The target is aphrodisin from Cricetus cricetus.

Target sequence: QDFAELQGKWYTIVIAADNLEKIEEGGPLRFYFRHIDCYKNCSEMEITFYVITNNQCSKTTVIGYLKGNGTYQTQFEGNNIFQPLYITSDKIFFTNKNMDRAGQETNMIVVAGKGNALTPEENEILVQFAHEKKIPVENILNILATDTCPE

Starting binder: MEYIFNTKSEAELLEAANIDNAFSSKQQREFFKFVRENKGKKGVKLKLGDYELIKDKDTVKLIKLN

Predicted complex (target, then binder):
Amino acid sequence: QDFAELQGKWYTIVIAADNLEKIEEGGPLRFYFRHIDCYKNCSEMEITFYVITNNQCSKTTVIGYLKGNGTYQTQFEGNNIFQPLYITSDKIFFTNKNMDRAGQETNMIVVAGKGNALTPEENEILVQFAHEKKIPVENILNILATDTCPE
Amino acid sequence: MEYIFNTKSEAELLEAANIDNAFSSKQQREFFKFVRENKGKKGVKLKLGDYELIKDKDTVKLIKLN
């Protein structure tokens, strides 16, 4: 996989999670992505995004540190282990596992894109990943449609 | 406009749930509930946002209102 393709502007298209309250409106893991900056050949991935709290966009930047098995680790609302699974010129499919401070685990699939909707083929890929992660298809939420945050 | 989706295809249902970016997260859940609860039924209708949903046995039709 060519990690140079991760660099640039990215917008969250959809998020799926096995704990829906984390990604619903106002949820702490409802990420509105803006930018990924790769450092050291993307062994350090800086991700800039918003979350909405109290109806206000809150901008956050985190750094994911690459581990030996192709996963990244970072701290945001607890510990996160995330992994790019499928990368094209205009879409990135990530998995993320979040463990919050109370010990609650949330398994997620996040699709970032350049602002365009998923194609039928991309929807098929997303459904396949959702089955593999045991996330109900009904838990796949359209995030892009609700993105009211600034650039 | 009128769209018809195969309710046995999860990918088509996902496409329908995201049509024109017209549905909130709450409405998307209501869409899936409508399809699930009316499996095998014909002619059942639901107004959802700017669409009317019509269930046939193995399809859901979405008709944009106004």

All structures here are computed, and each effect on binding is estimated from the modelled interface rather than measured.

The first variant makes the binder swap E10->L, and predicted affinity falls sharply. In the binder's first helix, E10 lies against target V127 and V137 and hydrogen bonds to target H131. Leucine cannot make that bond, which may explain the loss, although the new complex is too uncertain to show its contacts. The starting binder remains the working design.

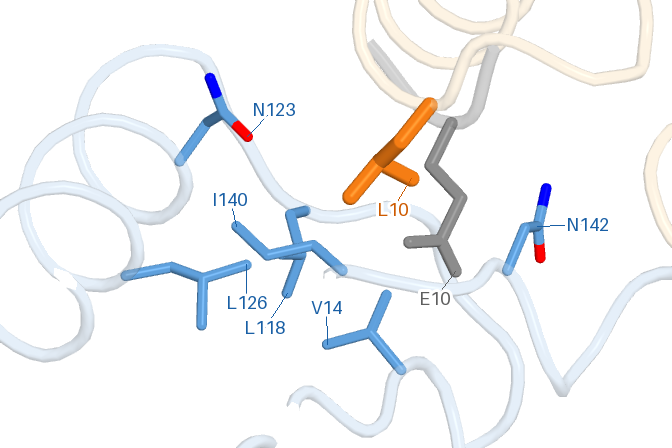
E10->L near target V14, N123 and I140, with the old binder superimposed on the new pose (old side chain gray, new orange, target residues blue). Only one of the repeated predictions is pictured each time, with dashes for its possible hydrogen bonds; only those that persist from model to model count as bonds in the text.

With L14->A + N18->F, predicted affinity falls. Both positions lie in the binder's first helix, where L14 touches target N123, L126 and I140, and N18 hydrogen bonds to target N142. Alanine offers less nonpolar surface and phenylalanine gives up the bond, but without a reliable pose or separate swaps, neither can be blamed.

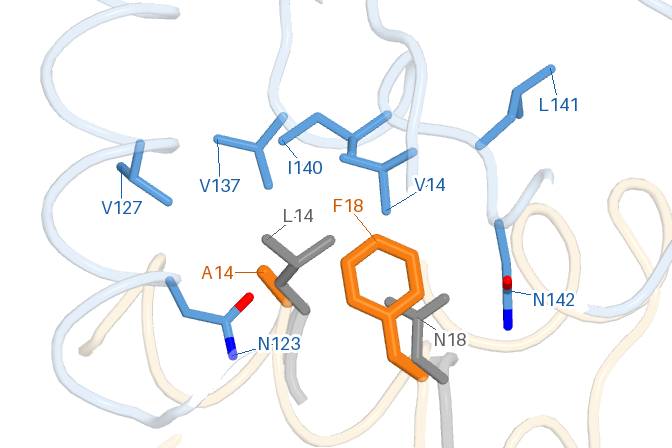
L14->A + N18->F beside target N123, I140 and N142.

L14->F alone also lowers predicted affinity. The binder's placement is uncertain, but a rigid ring plausibly fits less well than leucine among target N123, L126 and I140. L14 stays.

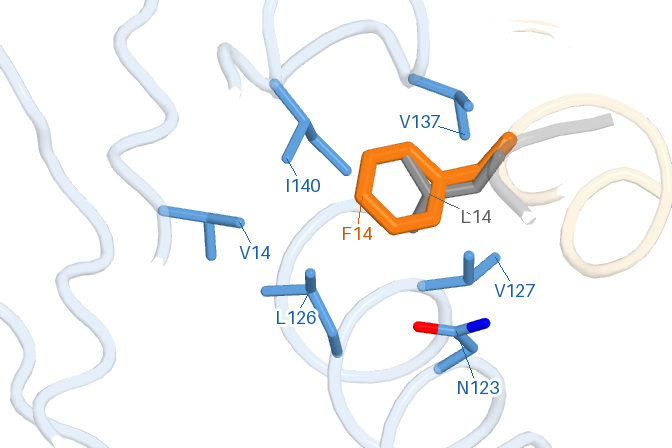
L14->F among target N123, L126 and I140.

The next variant carries F5->Y + N18->F, and predicted affinity rises sharply. Binder position 5, in the first strand, makes no lasting target contact with either residue. F18 trades a hydrogen bond to target N142 for packing against V14, I140, L141 and N142 on the target's strands, while binder Q28 gains a hydrogen bond to the backbone of target I140. Covering this largely nonpolar patch probably drives the gain, which would implicate L14->A in the earlier pair, though Y5 may contribute. Both swaps enter the working design.

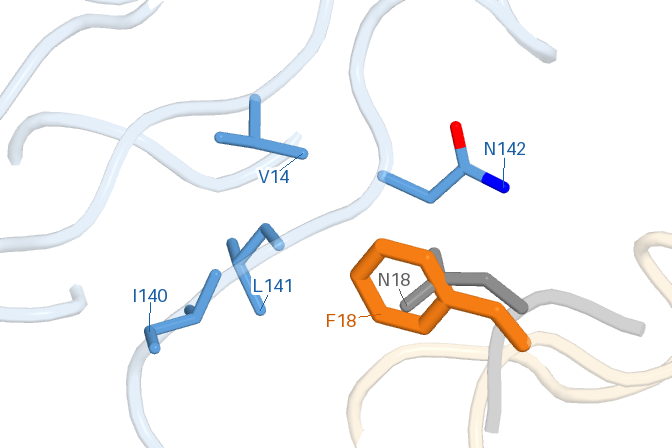
N18->F beside target V14, I140, L141 and N142.

S25->M raises predicted affinity. In the binder's second helix, serine hydrogen bonds to target E24, whereas methionine rests against target E24 and L141. The longer nonpolar side chain apparently repays the loss of both that bond and the salt bridge from binder R29 to target E24. M25 is carried forward.

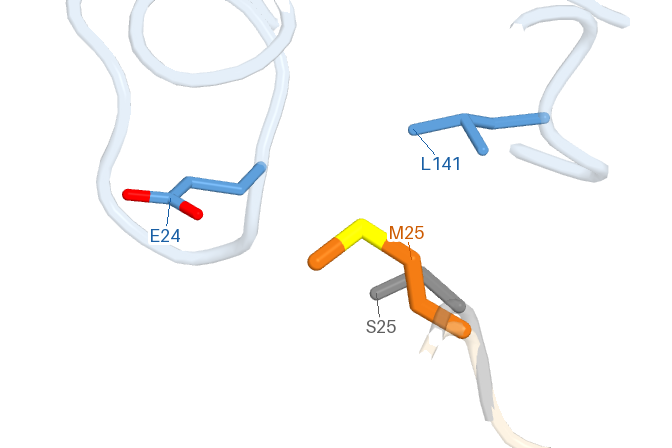
S25->M with target E24 and L141.

After E37->K, predicted affinity is essentially unchanged. Neither residue at this second-helix position holds a contact with the target, which probably explains why reversing the charge matters little. Binder L14 loses touch with target N123 at no evident cost. The swap is not kept.

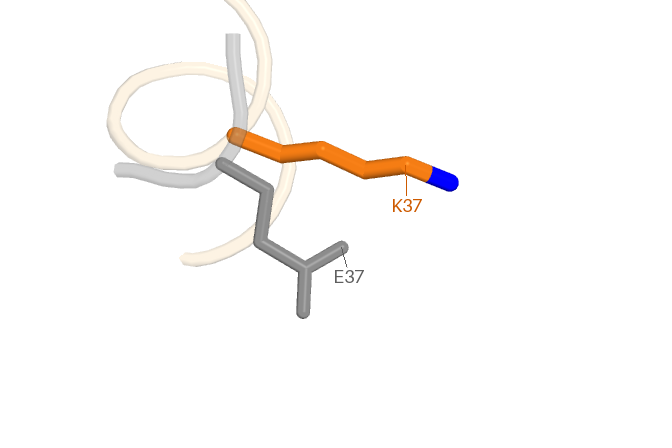
E37->K, with no target residue near enough to draw.

For M25->S + V60->I, predicted affinity falls. The restored serine still touches target L141 and now hydrogen bonds to target E25, while binder position 60, in the fourth strand, stays out of the interface. Binder R29 regains its salt bridge, and binder Q28 exchanges a bond to the backbone of target E138 for one to that of N142. Lost methionine packing or this rearrangement could be responsible, as could an indirect effect of I60. The working design stands.

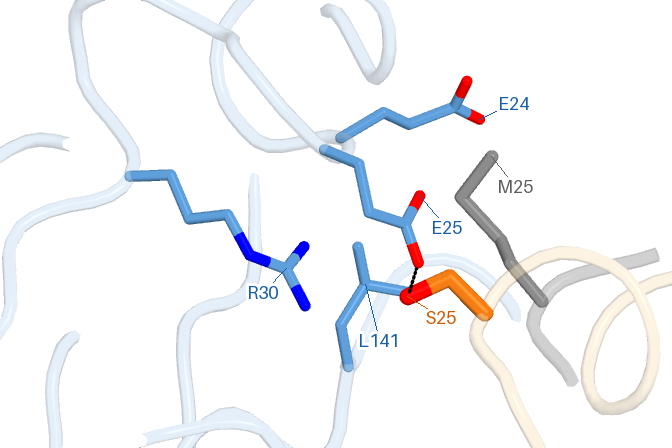
M25->S near target E24, E25, R30 and L141.

Combining Y3->E + M25->S + G49->A + V60->I gives a slight rise in predicted affinity. Here S25 hydrogen bonds to target E24 and touches L141, binder R29 again pairs with target E24, and binder L14 loses contact with target N123. This variant differs from the previous one only by E3, in the binder's first strand, and A49, in a loop. Neither steadily touches the target, so their contacts do not explain the benefit. All four swaps join the working design.

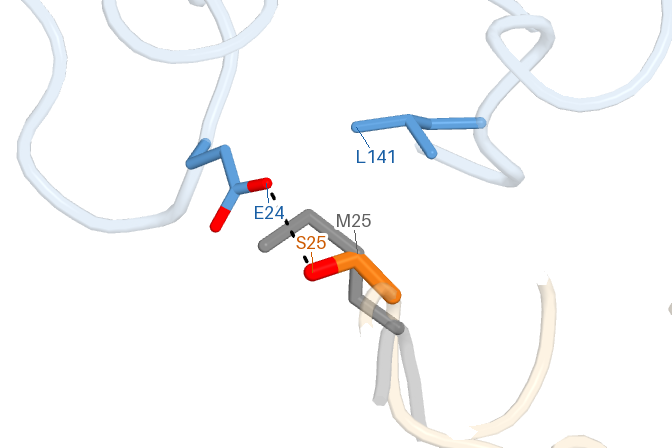
M25->S beside target E24 and L141.

With E3->Y + A22->E, predicted affinity falls steeply. Neither binder position contacts the target consistently, before or after, yet the interface shifts. Binder Q28 loses its bonds to the backbone of target E138 and I140, and binder R29 leaves target L20. New contacts from binder L14 to target N123 and L126, and from binder S25 to target R30, apparently do not compensate. A charge at loop position 22 might disturb the binder's seating, but the swaps cannot be separated, and both are dropped.

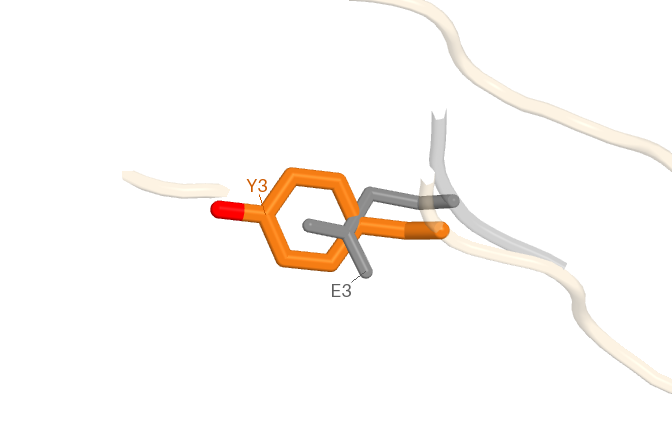
E3->Y, with no target residue within drawing range.

The pair F18->H + R36->D brings a large fall in predicted affinity, and no dependable pose emerges. Histidine is more polar than the phenylalanine that covers target V14 and I140. Aspartate puts a negative charge where R36, in the binder's second helix, forms a salt bridge with target E138. Either change could be costly.

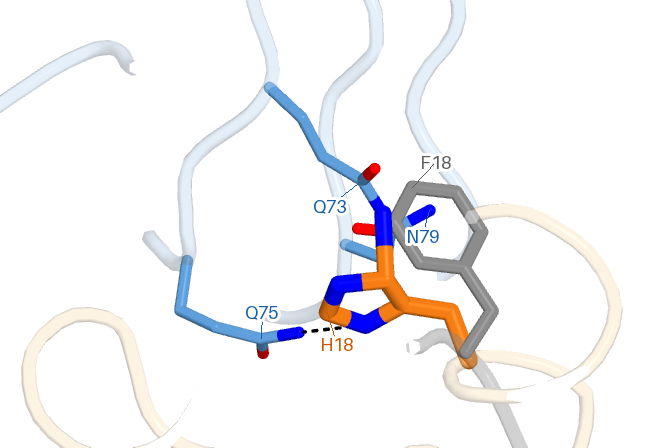
F18->H near target Q73, Q75 and N79, with the old binder superimposed on the new pose.

In the variant E10->Y + A11->K + L14->A + E37->K, predicted affinity falls far below that of the working design. The new contacts are uncertain, but the old ones suggest a disrupted first helix. Binder E10 bonds to target H131, the small A11 sits against target N123 and E124, where lysine may be crowded, and L14 reaches target I140, which alanine may not. E37->K, about neutral earlier, is the least likely cause.

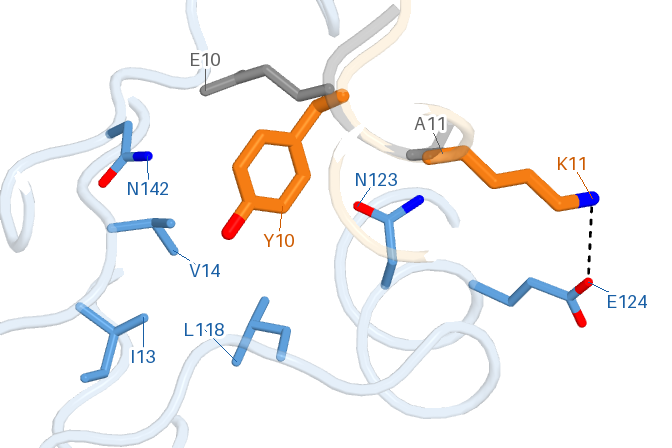
E10->Y + A11->K near target V14, N123 and E124, with the old binder overlaid on the new pose.

E10->Y + F18->P lowers predicted affinity greatly and leaves the binder without a trustworthy placement. Besides replacing the partner of target H131, this variant removes the ring that covers the target's strands. Proline also lacks a backbone amide hydrogen and may distort the binder's first helix.

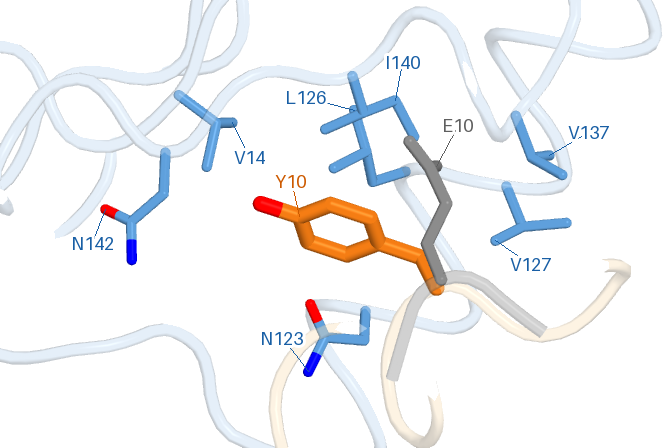
E10->Y near target L126, V127 and V137, with the old binder overlaid on the new pose.

When F18->Q is made alone, predicted affinity falls. Glutamine hydrogen bonds to the backbone of target I140 but gives up the ring's packing across target V14, I140, L141 and N142. Binder L14 gains contact with target V137, while binder E10 loses target V127. This swap isolates position 18 and suggests that broad nonpolar coverage is worth more here than a hydrogen bond. F18 stays.

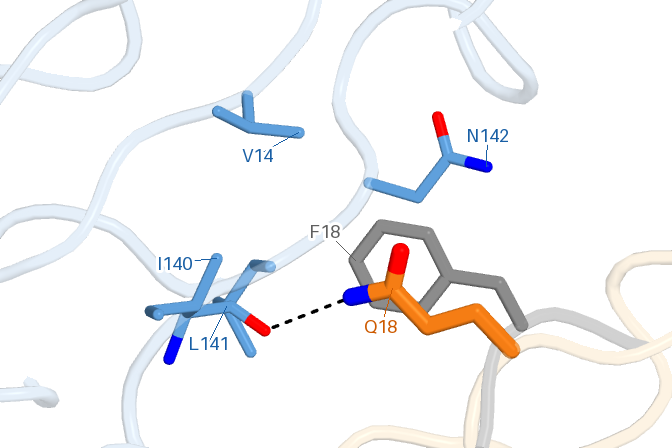
F18->Q with target V14, I140, L141 and N142.

With A11->K + L14->K + F18->I + Q28->W, predicted affinity falls heavily, and the binder finds no reliable position. Lysines replace the small residue beside target N123 and E124 and the nonpolar one on target I140. Isoleucine is hydrophobic but lacks phenylalanine's flat face, and tryptophan removes the amide through which Q28, in the binder's second helix, bonds to the backbone of target E138 and I140. Any of these could contribute, and none is kept.

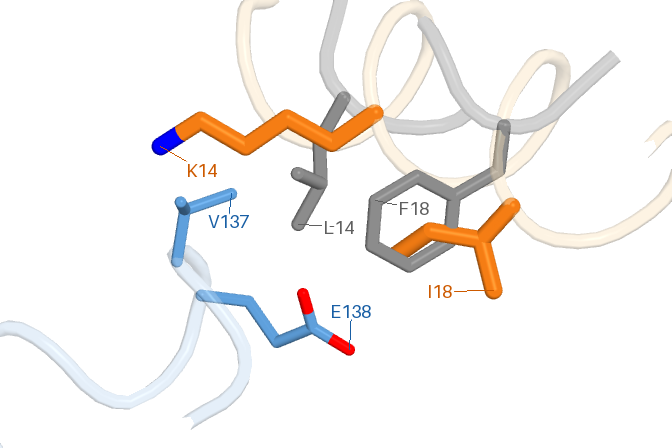
L14->K + F18->I near target V137 and E138, with the old binder superimposed on the new pose.

The swaps T7->I + E10->Y + L14->V + N21->G produce a steep fall in predicted affinity. Y10 still lies against target V127 and V137 but lacks the bond to H131, and binder V14 keeps contact with target I140. In the binder's loops, position 7 stays out of the interface, while G21 only grazes target N142 and A145, where asparagine rested against A145.

Binder E15 picks up target P120 and N123, and binder S25 bonds to target R30. However, binder Q28 loses its bond to target E138, and binder R29 loses target L20 and E24. The losses seem to outweigh the gains, though no single swap can be held responsible.

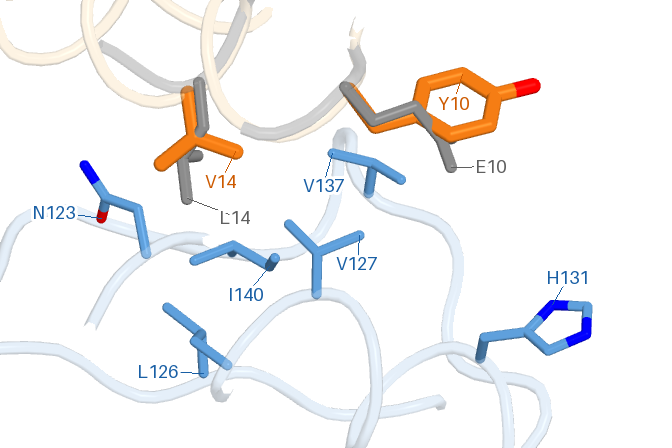
E10->Y + L14->V among target V127, H131, V137 and I140.

For A11->K + F18->L + N21->Q + Q28->A, predicted affinity falls sharply. The new complex is too uncertain to read, so only the old contacts offer clues. Lysine may again crowd target N123 and E124, leucine may cover less of the target's strands than the ring does, and glutamine lengthens the side chain beside target A145. Alanine cannot make the side-chain hydrogen bonds of binder Q28. The working design is unchanged.

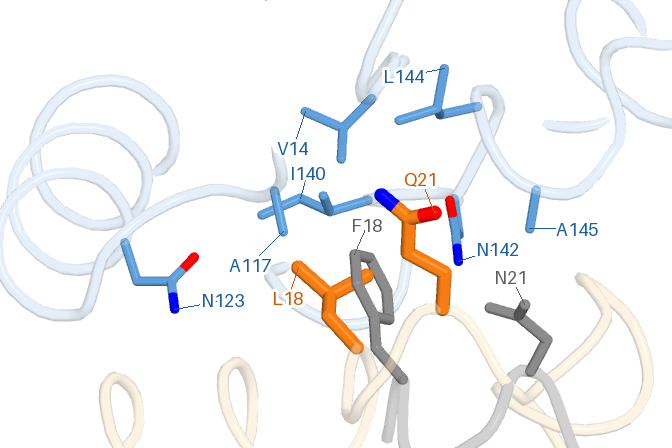
F18->L + N21->Q near target V14, I140, N142 and A145, with the old binder overlaid on the new pose.

The best design overall carries Y3->E + F5->Y + N18->F + G49->A + V60->I. Its predicted affinity is far above that of the starting binder, and its interface is modelled with confidence.

Final binder: MEEIYNTKSEAELLEAAFIDNAFSSKQQREFFKFVRENKGKKGVKLKLADYELIKDKDTIKLIKLN

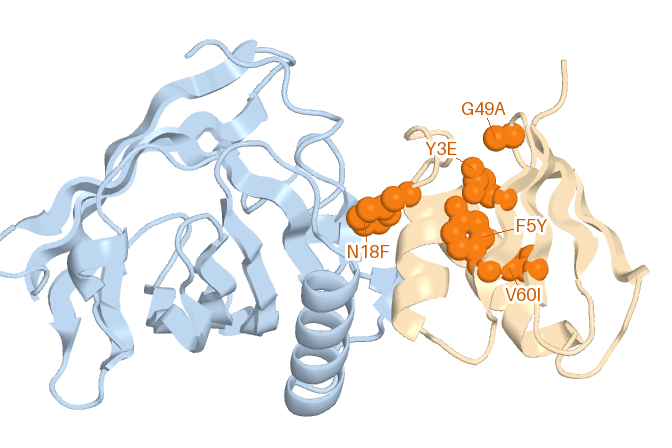
The whole final complex, with the target pale blue, the binder pale orange and side chains that differ from the start as orange spheres.

Against this target, the predictions favor phenylalanine at binder position 18, spread over target V14, I140, L141 and N142. Along the same helix they favor glutamate at 10 to bond with target H131, leucine at 14 against target I140 and, less certainly, a small residue at 11. In the second helix, the favored design bonds Q28 to the backbone of target E138 and I140, rests F32 on target V137 and E138, and pairs R29 and R36 with target E24 and E138, respectively, although no variant isolates these positions. Position 25 accepts serine or methionine, with methionine ahead in the only single-swap comparison.

The predictions disfavor leucine at binder position 10, phenylalanine at 14 and glutamine at 18. On the weaker evidence of combined swaps, they also argue against tyrosine at 10, lysine at 11, a smaller or charged residue at 14, an acidic residue at 22 or 36, and loss of the amide at 28.